# A nanobody against a DUF7674 domain: a worked study in interface chemistry

The target is a DUF7674 domain-containing protein from unclassified Bacteroidota, and the binder is a nanobody.

Target sequence: METRIHKALYQWFPDAFSDDKKSVIESDYITLRRLAKYEIKLINGNCENKTEPFKIINLLYSEGSLYEKNTIENEFLKVIASEEKSMTLQEHLNLMPEALRSIYLKVILQN

Starting binder sequence: EVQLVESGGGLVQAGGSLRLSCVASGITIEDNLMAWYRQPPGNERDWVATIVGPWTDYADSVKGRFTVSRDNAKNTLYLQMNSLEPEDTATYYCWDHNTKIWGQGTLVTVSS

In silico complex, binder last:
């Protein structure tokens, strides 16, 4: 059964998932990690839409269950924090909506 | 050698104020993610406040009463604590995320 996270990410970021087989639904863990890698590509390419994944993640997080919040933290935010190397922490925060900044800092401090 | 040294703790009456300092040596803290934590007697270490660049964040229990700041010329992190309550009694620690170094802590005791 398709989750709220899977449905939202495929709807808003079809380019991130354009090679997928329609008969296979990946876990939220994989889907969020793939979005994180897509965001890293947007950052490295200095693409105008590099803020959009953070906006959608913020919306999903703000109304999310404990499961959804933890999964977003571990599979999206933590991946950005550990794997995106071209920007400083302050530059990462500048790309994020205000509410997401506090969450990102929590993730950073836990690592 | 990298060191963080906290100071400014002591005994204070409820409603009073204290300013804690954390002097860094061996590193420059200007762009670092820095935080204050506290450990109440017999309890785990709790997050209090965070600072990076222009951004600060606070635990709900201290919002409006505590202010974190940094003086880059002195390589020093501060925690201004106002309207202190007995529940604020703890050992306060400075943390630098970039080096993963803790200070030794400074004891704050708030009497009723």
């Amino acid at each position: 059964m398709e989750t709220r996270i899977h449905k939202a990410l495929y709807q808003w970021f079809p380019d991130a998932f354009s090679d997928d087989k329609k008969s296979v639904i990946e876990s939220d863990y994989i889907t969020l990690r793939r979005l994180a890698k897509y965001e890293i590509k947007l950052i490295n390419g200095n693409c105008e839409n590099k803020t959009e994944p953070f906006k959608i993640i913020n919306l999903l997080y703000s109304e999310g269950s404990l499961y959804e919040k933890n999964t977003i933290e571990n599979e999206f935010l933590k991946v950005i924090a550990s794997e995106e190397k071209s920007m400083t922490l302050q530059e990462h925060l500048n790309l994020m909506p205000e509410a997401l900044r506090s969450i990102y800092l929590k993730v950073i401090l836990q690592n | 050698e990298v060191q963080l040294v906290e100071s400014g703790g002591g005994l204070v009456q409820a409603g009073g104020s204290l300013r804690l300092s954390c002097v860094a040596s061996g590193i420059t803290i200007e762009d670092n993610l820095m935080a204050w934590y506290r450990q109440p007697p017999g309890n785990e270490r709790d997050w209090v406040a965070t600072i990076v660049g222009p951004w600060t964040d606070y635990a709900d229990s201290v919002k409006g009463r505590f202010t974190v700041s940094r003086d880059n010329a002195k390589n020093t992190l501060y925690l201004q604590m106002n309207s202190l309550e007995p529940e604020d009694t703890a050992t306060y620690y400075c943390w630098d995320h970039n080096t993963k170094i803790w200070g030794q802590g400074t004891l704050v005791t708030v009497s009723s």

Everything below is computed, not measured: the structures are modelled, and each verdict on binding is a prediction read from a model's own judgement of the interface. Residues are numbered sequentially along each chain.

## The CDR2 turn and its CDR3 neighbour

The first design makes two swaps in the binder's CDR2, G53→W and D57→E. Should this pair be adopted, the target is predicted to be held more weakly. In the starting binder, D57 hydrogen-bonds to the target's S102, while G53 only grazes Q90. The model can't settle on a placement for the variant, so its new contacts are unknown. Glutamate keeps the negative charge but is longer, and tryptophan is far bulkier than glycine; either change could disturb the fit, and the pair cannot be separated. The starting binder remains the working design.

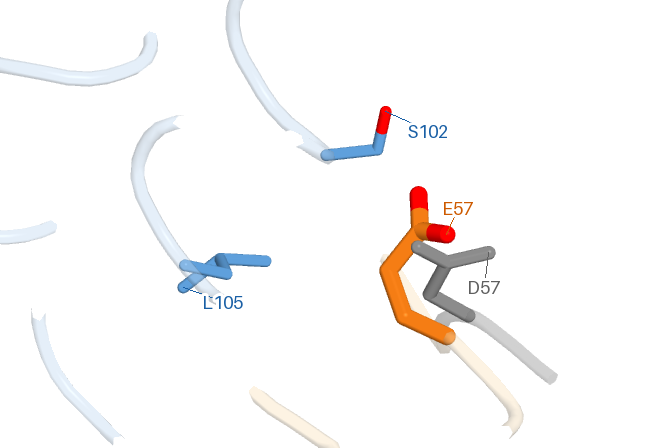
D57→E in close-up, with the old side chain in gray, the new one in orange and the target's S102 and L105 in blue. In every panel, a dashed line is a polar contact in that particular model; a bond that most other predictions lack is treated as absent in the text.

The next design swaps P54→D in CDR2 and K100→P in CDR3. As for this pair, the binder ends up binding worse, by prediction. Both original residues sit at the edge of the interface, P54 lightly touching the target's Q90 and K100 lightly touching N111. With so little contact to lose, and no dependable pose for the variant, the contacts don't explain the drop. The working design is unchanged.

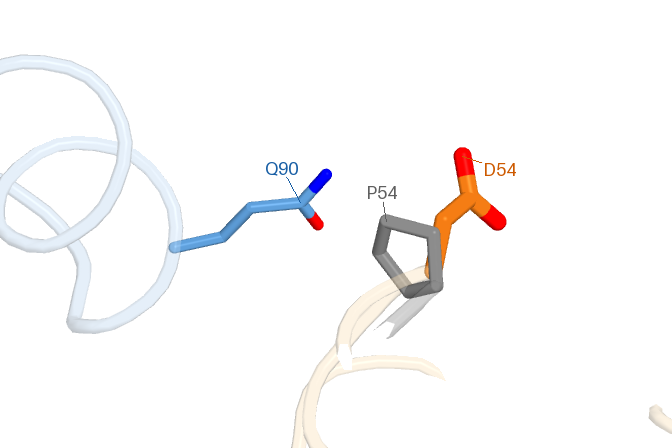
P54→D in close-up, with the target's Q90.

## CDR1 beside Q90

Here a single swap in the binder's CDR1, D31→N, is tested. Here's my read on it: probably a gain in affinity, as far as the model can tell. The original aspartate makes only slight contact with the target's Q90; the new asparagine hydrogen-bonds to it. The likely reason is that a neutral amide suits another neutral amide, since the two can pair without bringing in a charge. N31 is carried forward into the working design.

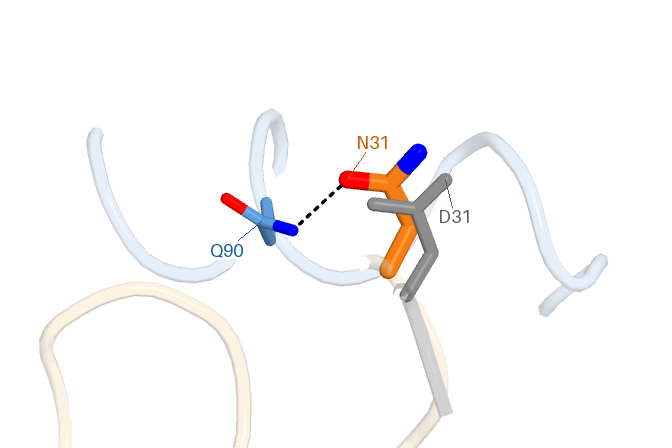
D31→N in close-up, with the target's Q90.

## CDR2 from S102 to R101

D57→G now removes the side chain at position 57 altogether. With this swap, the association of the binder with the target seems to deteriorate badly in the prediction. D57 has been hydrogen-bonding to the target's S102, and glycine has no side chain with which to do so. Losing that polar contact is the probable cause, although the model gives no trustworthy pose for the variant. D57 stays in the working design.

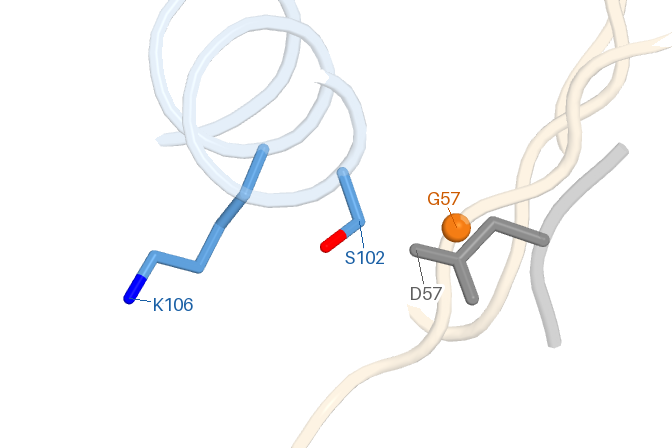
D57→G in close-up, with the target's S102 and K106.

G53→S adds a small polar side chain to the CDR2 turn. The variant's predicted binding underperforms the running best. Serine touches the target's Q90 as lightly as glycine did. Elsewhere, the binder's V52 picks up contact with Q90, while its W47 loses contact with K106. These shifts are too mixed to explain the result, though even a small side chain adds bulk where glycine has none. G53 is kept.

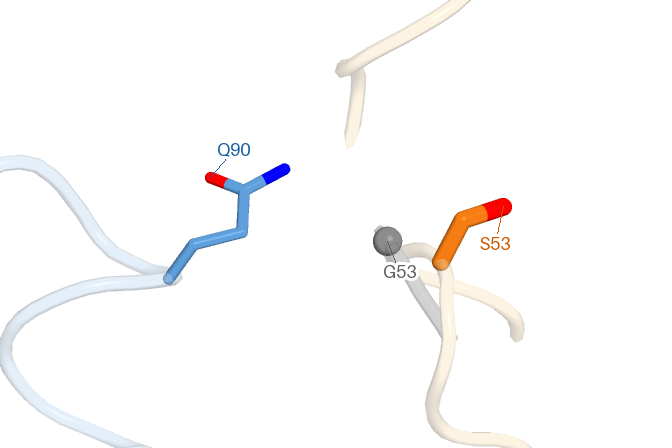
G53→S in close-up, with the target's Q90.

Two CDR2 residues change together in the next design, V52→H and W55→Y. For this pair, predicted binding to the target is much lower. In the working design, V52 rests against the target's L89, L93 and L105, and W55 covers L93, N94 and R101. The variant has no reliable pose. Putting a polar histidine among three leucines is a plausible source of trouble, but the tyrosine may contribute too, and nothing here divides the blame. Both original residues remain.

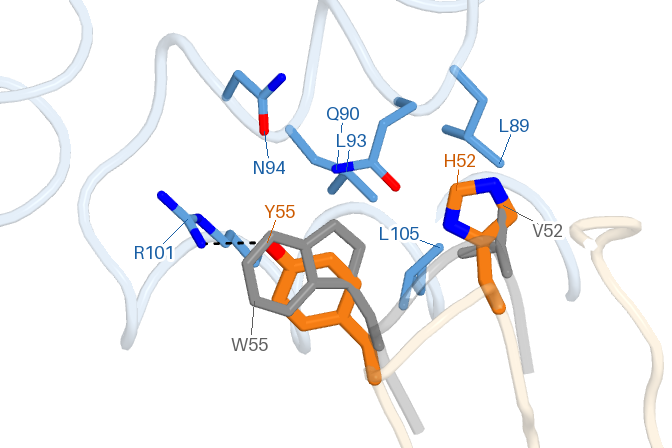
W55→Y and V52→H in close-up, with the target's L89, Q90, L93, N94, R101 and L105.

W55→F then tests position 55 alone. Should it be adopted, the target will be held more tightly, the model predicts. Phenylalanine meets the same three target residues as tryptophan did, L93, N94 and R101, so the contact list doesn't account for the gain. One inference is that the smaller aromatic ring fits the space more comfortably. F55 joins N31 in the working design.

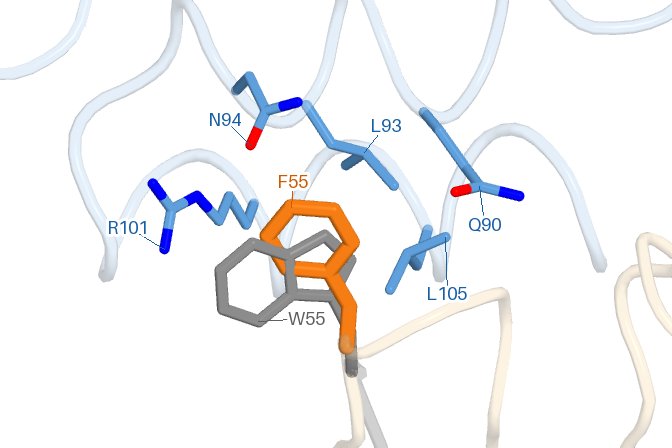
W55→F in close-up, with the target's Q90, L93, N94, R101 and L105.

The next design places two histidines in CDR2, P54→H and D57→H. As for this pair, the binder is predicted to end up binding far worse. H54 touches the target's Q90 as slightly as proline did. H57 still lies against S102 but no longer hydrogen-bonds to it, and histidine lacks aspartate's negative charge. That loss is the likelier cause, though the two swaps were made together. Neither is kept.

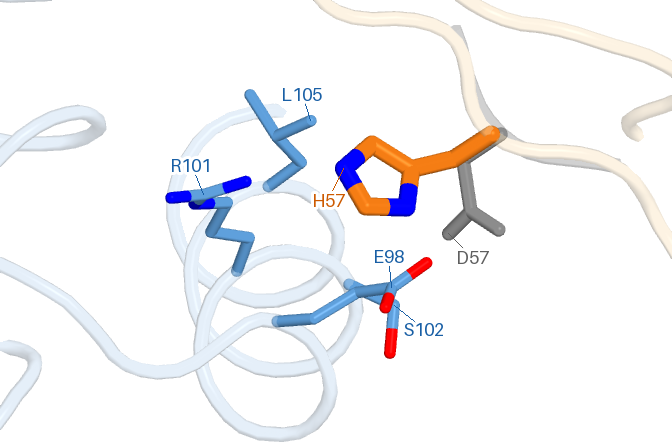
D57→H in close-up, with the target's E98, R101, S102 and L105.

## CDR3 near N111

K100→R exchanges one positively charged CDR3 side chain for another. Here's my read on it: probably no real difference in predicted affinity. Lysine only brushes the target's N111, whereas arginine hydrogen-bonds to that residue's backbone. The extra bond appears to bring no net benefit, perhaps because it forms at the margin of the interface. With nothing gained, K100 stays in the working design.

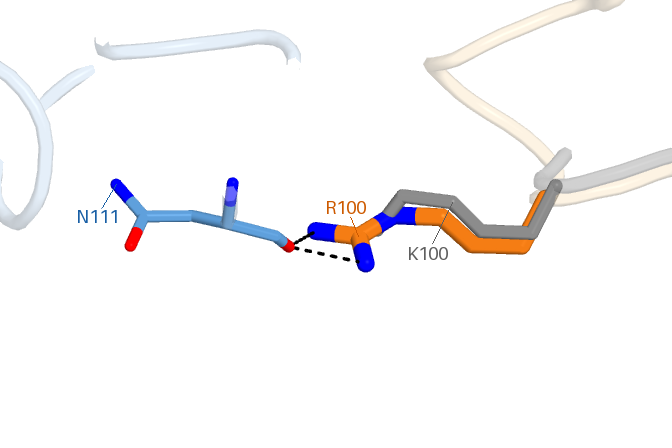
K100→R in close-up, with the target's N111.

## CDR1 and CDR2 over the target's leucines

This design swaps L33→F in CDR1 and F55→M in CDR2. With the pair in place, the association of the binder with the target seems to deteriorate sharply, by the model's estimate. L33 sits against the target's L89, I108 and L109; F55 sits against L93, N94 and R101. The variant's pose is too uncertain to show what replaces those contacts. Phenylalanine is bulkier than leucine, and methionine gives up the aromatic ring, so either swap could be harmful. The working design retains L33 and F55.

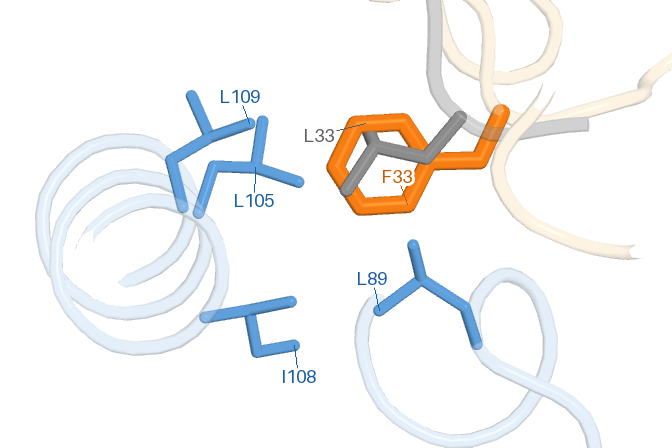
L33→F in close-up, with the target's L89, L105, I108 and L109.

## The middle of CDR3

Two neighbouring CDR3 residues change next, N98→D and T99→A. The variant's predicted binding outperforms the running best. Neither position holds a steady contact with the target before or after the change. What differs lies in CDR2, where the binder's T50 now reaches the target's L105 and F55 now reaches Q90. The effect therefore looks indirect, and the contacts cannot say how it arises or which swap matters. D98 and A99 both enter the working design, alongside N31 and F55.

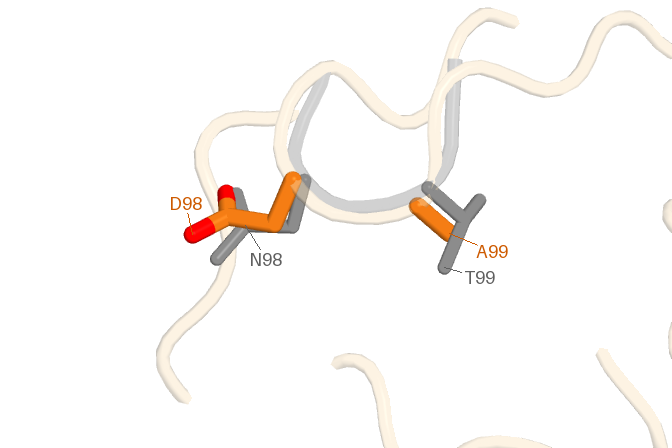
N98→D and T99→A in close-up, with no target residue near enough to be drawn.

## CDR2 across Q90, L93, N94 and R101

F55→W puts the original tryptophan back, now in the improved background. For this swap, predicted binding to the target is lower. Tryptophan touches the same four target residues as phenylalanine: Q90, L93, N94 and R101. Around it, the binder's L33 and V52 gain L105, while T50 loses L105, V52 loses L89 and D57 no longer rests against S102. The larger ring may be pushing its neighbours out of their preferred arrangement, which agrees with the earlier comparison at this position. F55 stays.

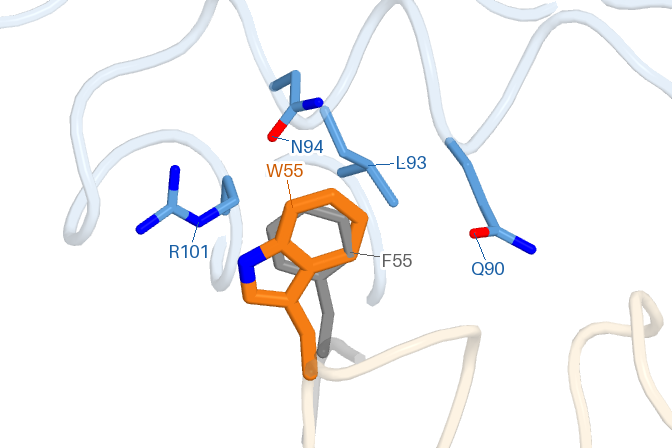
F55→W in close-up, with the target's Q90, L93, N94 and R101.

## CDR3 beside I108

The next design combines P54→W in CDR2 with H97→M in CDR3. Should the pair be adopted, the target is predicted to be held far more weakly. H97 normally hydrogen-bonds to the backbone of the target's I108 and lies against I108 and L109. M97 instead spreads over E84, K85, S86, L89 and I108, and W54 leans on N94. New hydrogen bonds appear as well, from the backbone of the binder's L33 to S86 and from its Y37 to the backbone of L109. Yet L33 loses I108 and L109, and T50 loses L105. A longer list of contacts is evidently not a better interface. Methionine cannot replace histidine's side-chain hydrogen bond, a likely part of the cost, but W54 may share the blame. Both swaps are dropped.

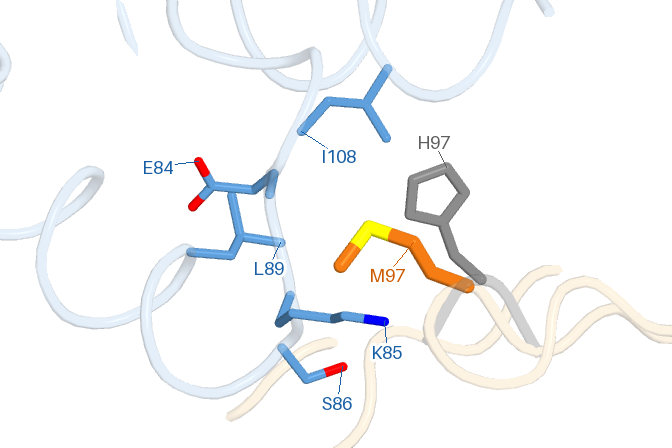
H97→M in close-up, the old binder laid onto the new pose, with the target's E84, K85, S86, L89 and I108.

## CDR2 at positions 53 and 55

G53→S returns, this time with F55→N. As for this pair, the binder ends up binding much worse in the prediction. F55 has been covering the target's Q90, L93, N94 and R101, and no firm pose emerges to show what asparagine does there. Asparagine is small and polar, a poor stand-in for an aromatic ring, which probably matters; G53→S was also unfavourable when modelled alone. The working design is unchanged.

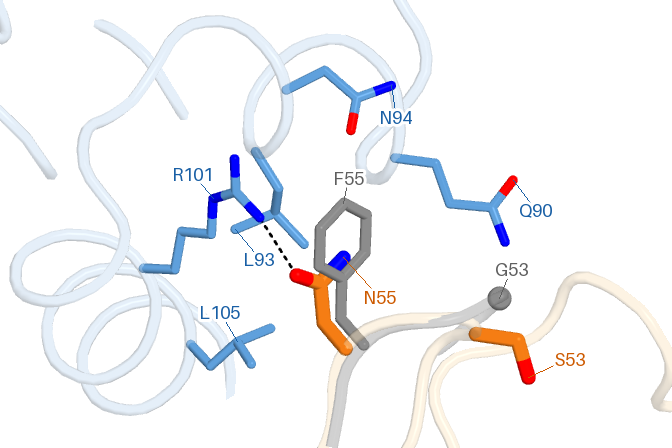
F55→N and G53→S in close-up, with the target's Q90, L93, N94, R101 and L105.

F55→L asks whether a greasy side chain without a ring will do. Here's my read on it: probably a large loss in affinity, according to the model. Leucine keeps R101 and gains L105 but gives up Q90, L93 and N94. The binder's L33 and V52 also gain L105, while T50 loses it. Hydrophobicity alone seems insufficient here; the flat aromatic ring appears to matter. F55 is retained.

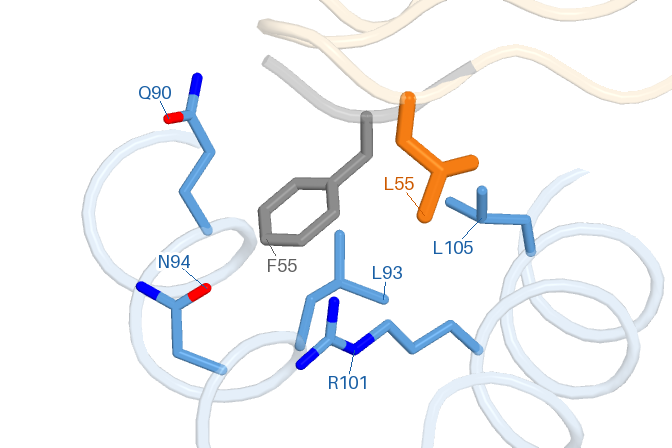
F55→L in close-up, with the target's Q90, L93, N94, R101 and L105.

## Around I108, L109 and S102

A35→W places a very large side chain at the end of CDR1. With this swap, the association of the binder with the target seems to deteriorate severely, again by prediction. A35 is small and only skims the target's L109. The variant's pose is unsettled, but a likely explanation is that tryptophan is simply too big for a place that alanine fills. A35 stays.

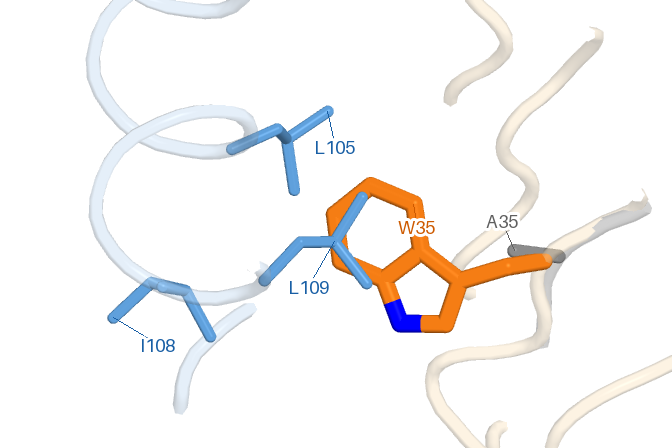
A35→W in close-up, the variant laid onto the earlier design's pose, with the target's L105, I108 and L109.

L33→W in CDR1 is paired with D57→Y in CDR2. The variant's predicted binding underperforms the running best by a wide margin. L33 lies against the target's L89, I108 and L109, and D57 both hydrogen-bonds to S102 and rests against it. No clear pose shows what follows. The swaps bring in bulk at one position and remove a negative charge at the other, and their effects can't be told apart. Both originals are kept.

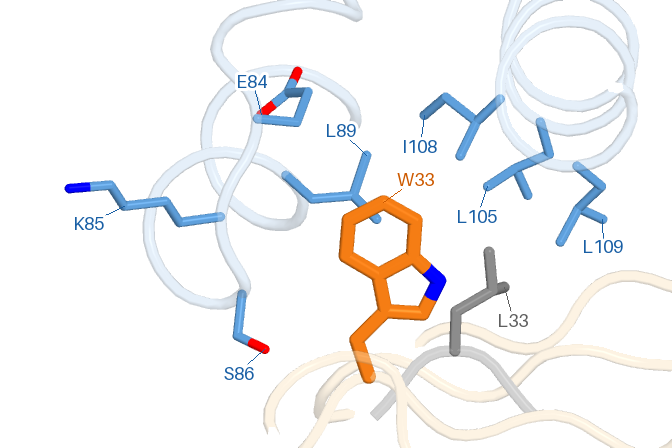
L33→W in close-up, with the target's E84, K85, S86, L89, L105, I108 and L109.

D57→N is modelled together with K100→L in CDR3. For this pair, predicted binding to the target is far lower. N57 still rests against the target's S102 and hydrogen-bonds to its backbone, so a hydrogen bond there is not enough to rescue the design. Asparagine lacks aspartate's charge, which may be part of the answer. L100 loses lysine's slight touch on N111, W47 gains L109 and T50 loses L105. The pair is set aside.

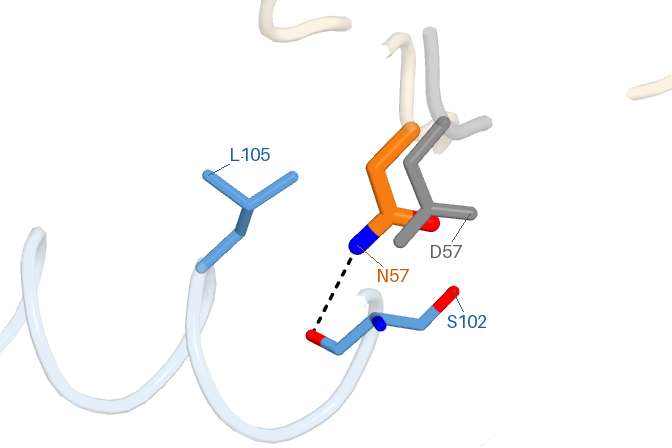
D57→N in close-up, with the target's S102 and L105.

Finally, A35→I in CDR1 is joined by P54→T in CDR2. Should these be adopted, the target is predicted to be held far more weakly. I35 makes fuller contact with the target's L109 than alanine did, and T54 touches Q90 no more than proline did. But the binder's T50 loses both L105 and L109, while D98 gains S86. The bulkier isoleucine may be displacing T50, though P54→T cannot be ruled out. The working design stands.

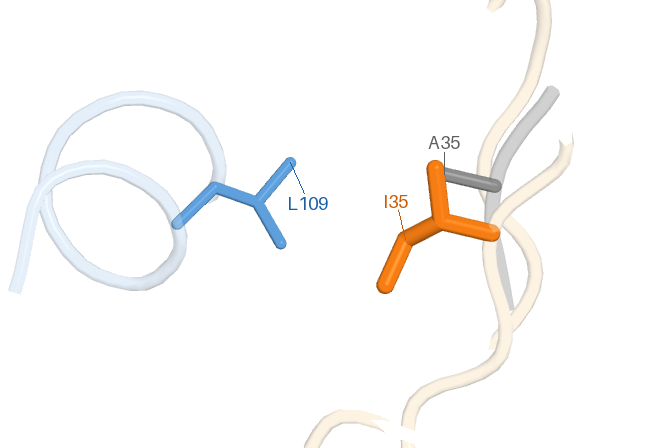
A35→I in close-up, with the target's L109.

The overall best is therefore the design carrying D31→N, W55→F, N98→D and T99→A. It is predicted to bind far better than the starting binder, with moderate confidence in its modelled interface.

Final binder sequence: EVQLVESGGGLVQAGGSLRLSCVASGITIENNLMAWYRQPPGNERDWVATIVGPFTDYADSVKGRFTVSRDNAKNTLYLQMNSLEPEDTATYYCWDHDAKIWGQGTLVTVSS

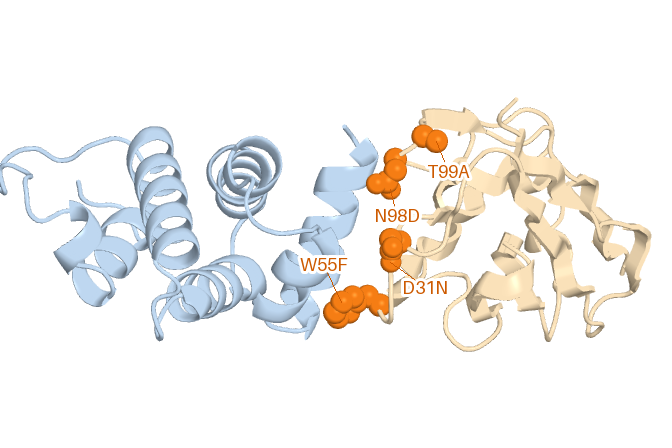
The whole final complex, with the target in pale blue, the binder in pale orange and the side chains that differ from the start as orange spheres.

## What this target wants from a binder

The predictions favor an aromatic side chain at position 55 of the binder, set against the target's Q90, L93, N94 and R101. Phenylalanine does better than tryptophan in both direct comparisons, and leucine alone fails badly. Tyrosine, methionine and asparagine also do poorly, but only alongside other swaps.

Position 57 favors aspartate, facing S102. Glycine alone is strongly unfavourable, and glutamate, histidine, tyrosine and asparagine all appear in losing pairs. The asparagine case suggests that a hydrogen bond by itself does not suffice. At position 31, asparagine is favored for its hydrogen bond to Q90.

Towards L89, L105, I108 and L109, the predictions favor keeping L33, V52 and H97: a fitted hydrophobic residue at the first two, and a side chain that can hydrogen-bond to the backbone of I108 at the third. Their replacements were only ever tried in pairs, so this advice is tentative. T50 also touches L105 and L109, but was never varied.

Small residues are favored at positions 35 and 53, where tryptophan and serine respectively fail on their own. P54 is best left alone, though every test of it was paired. At position 100, arginine matches lysine, while proline and leucine appear only in losing pairs. D98 and A99 help as a pair, for reasons the contacts don't reveal.

Above all, avoid judging a swap by how many contacts it adds: several variants here gain new ones and are still predicted to bind worse.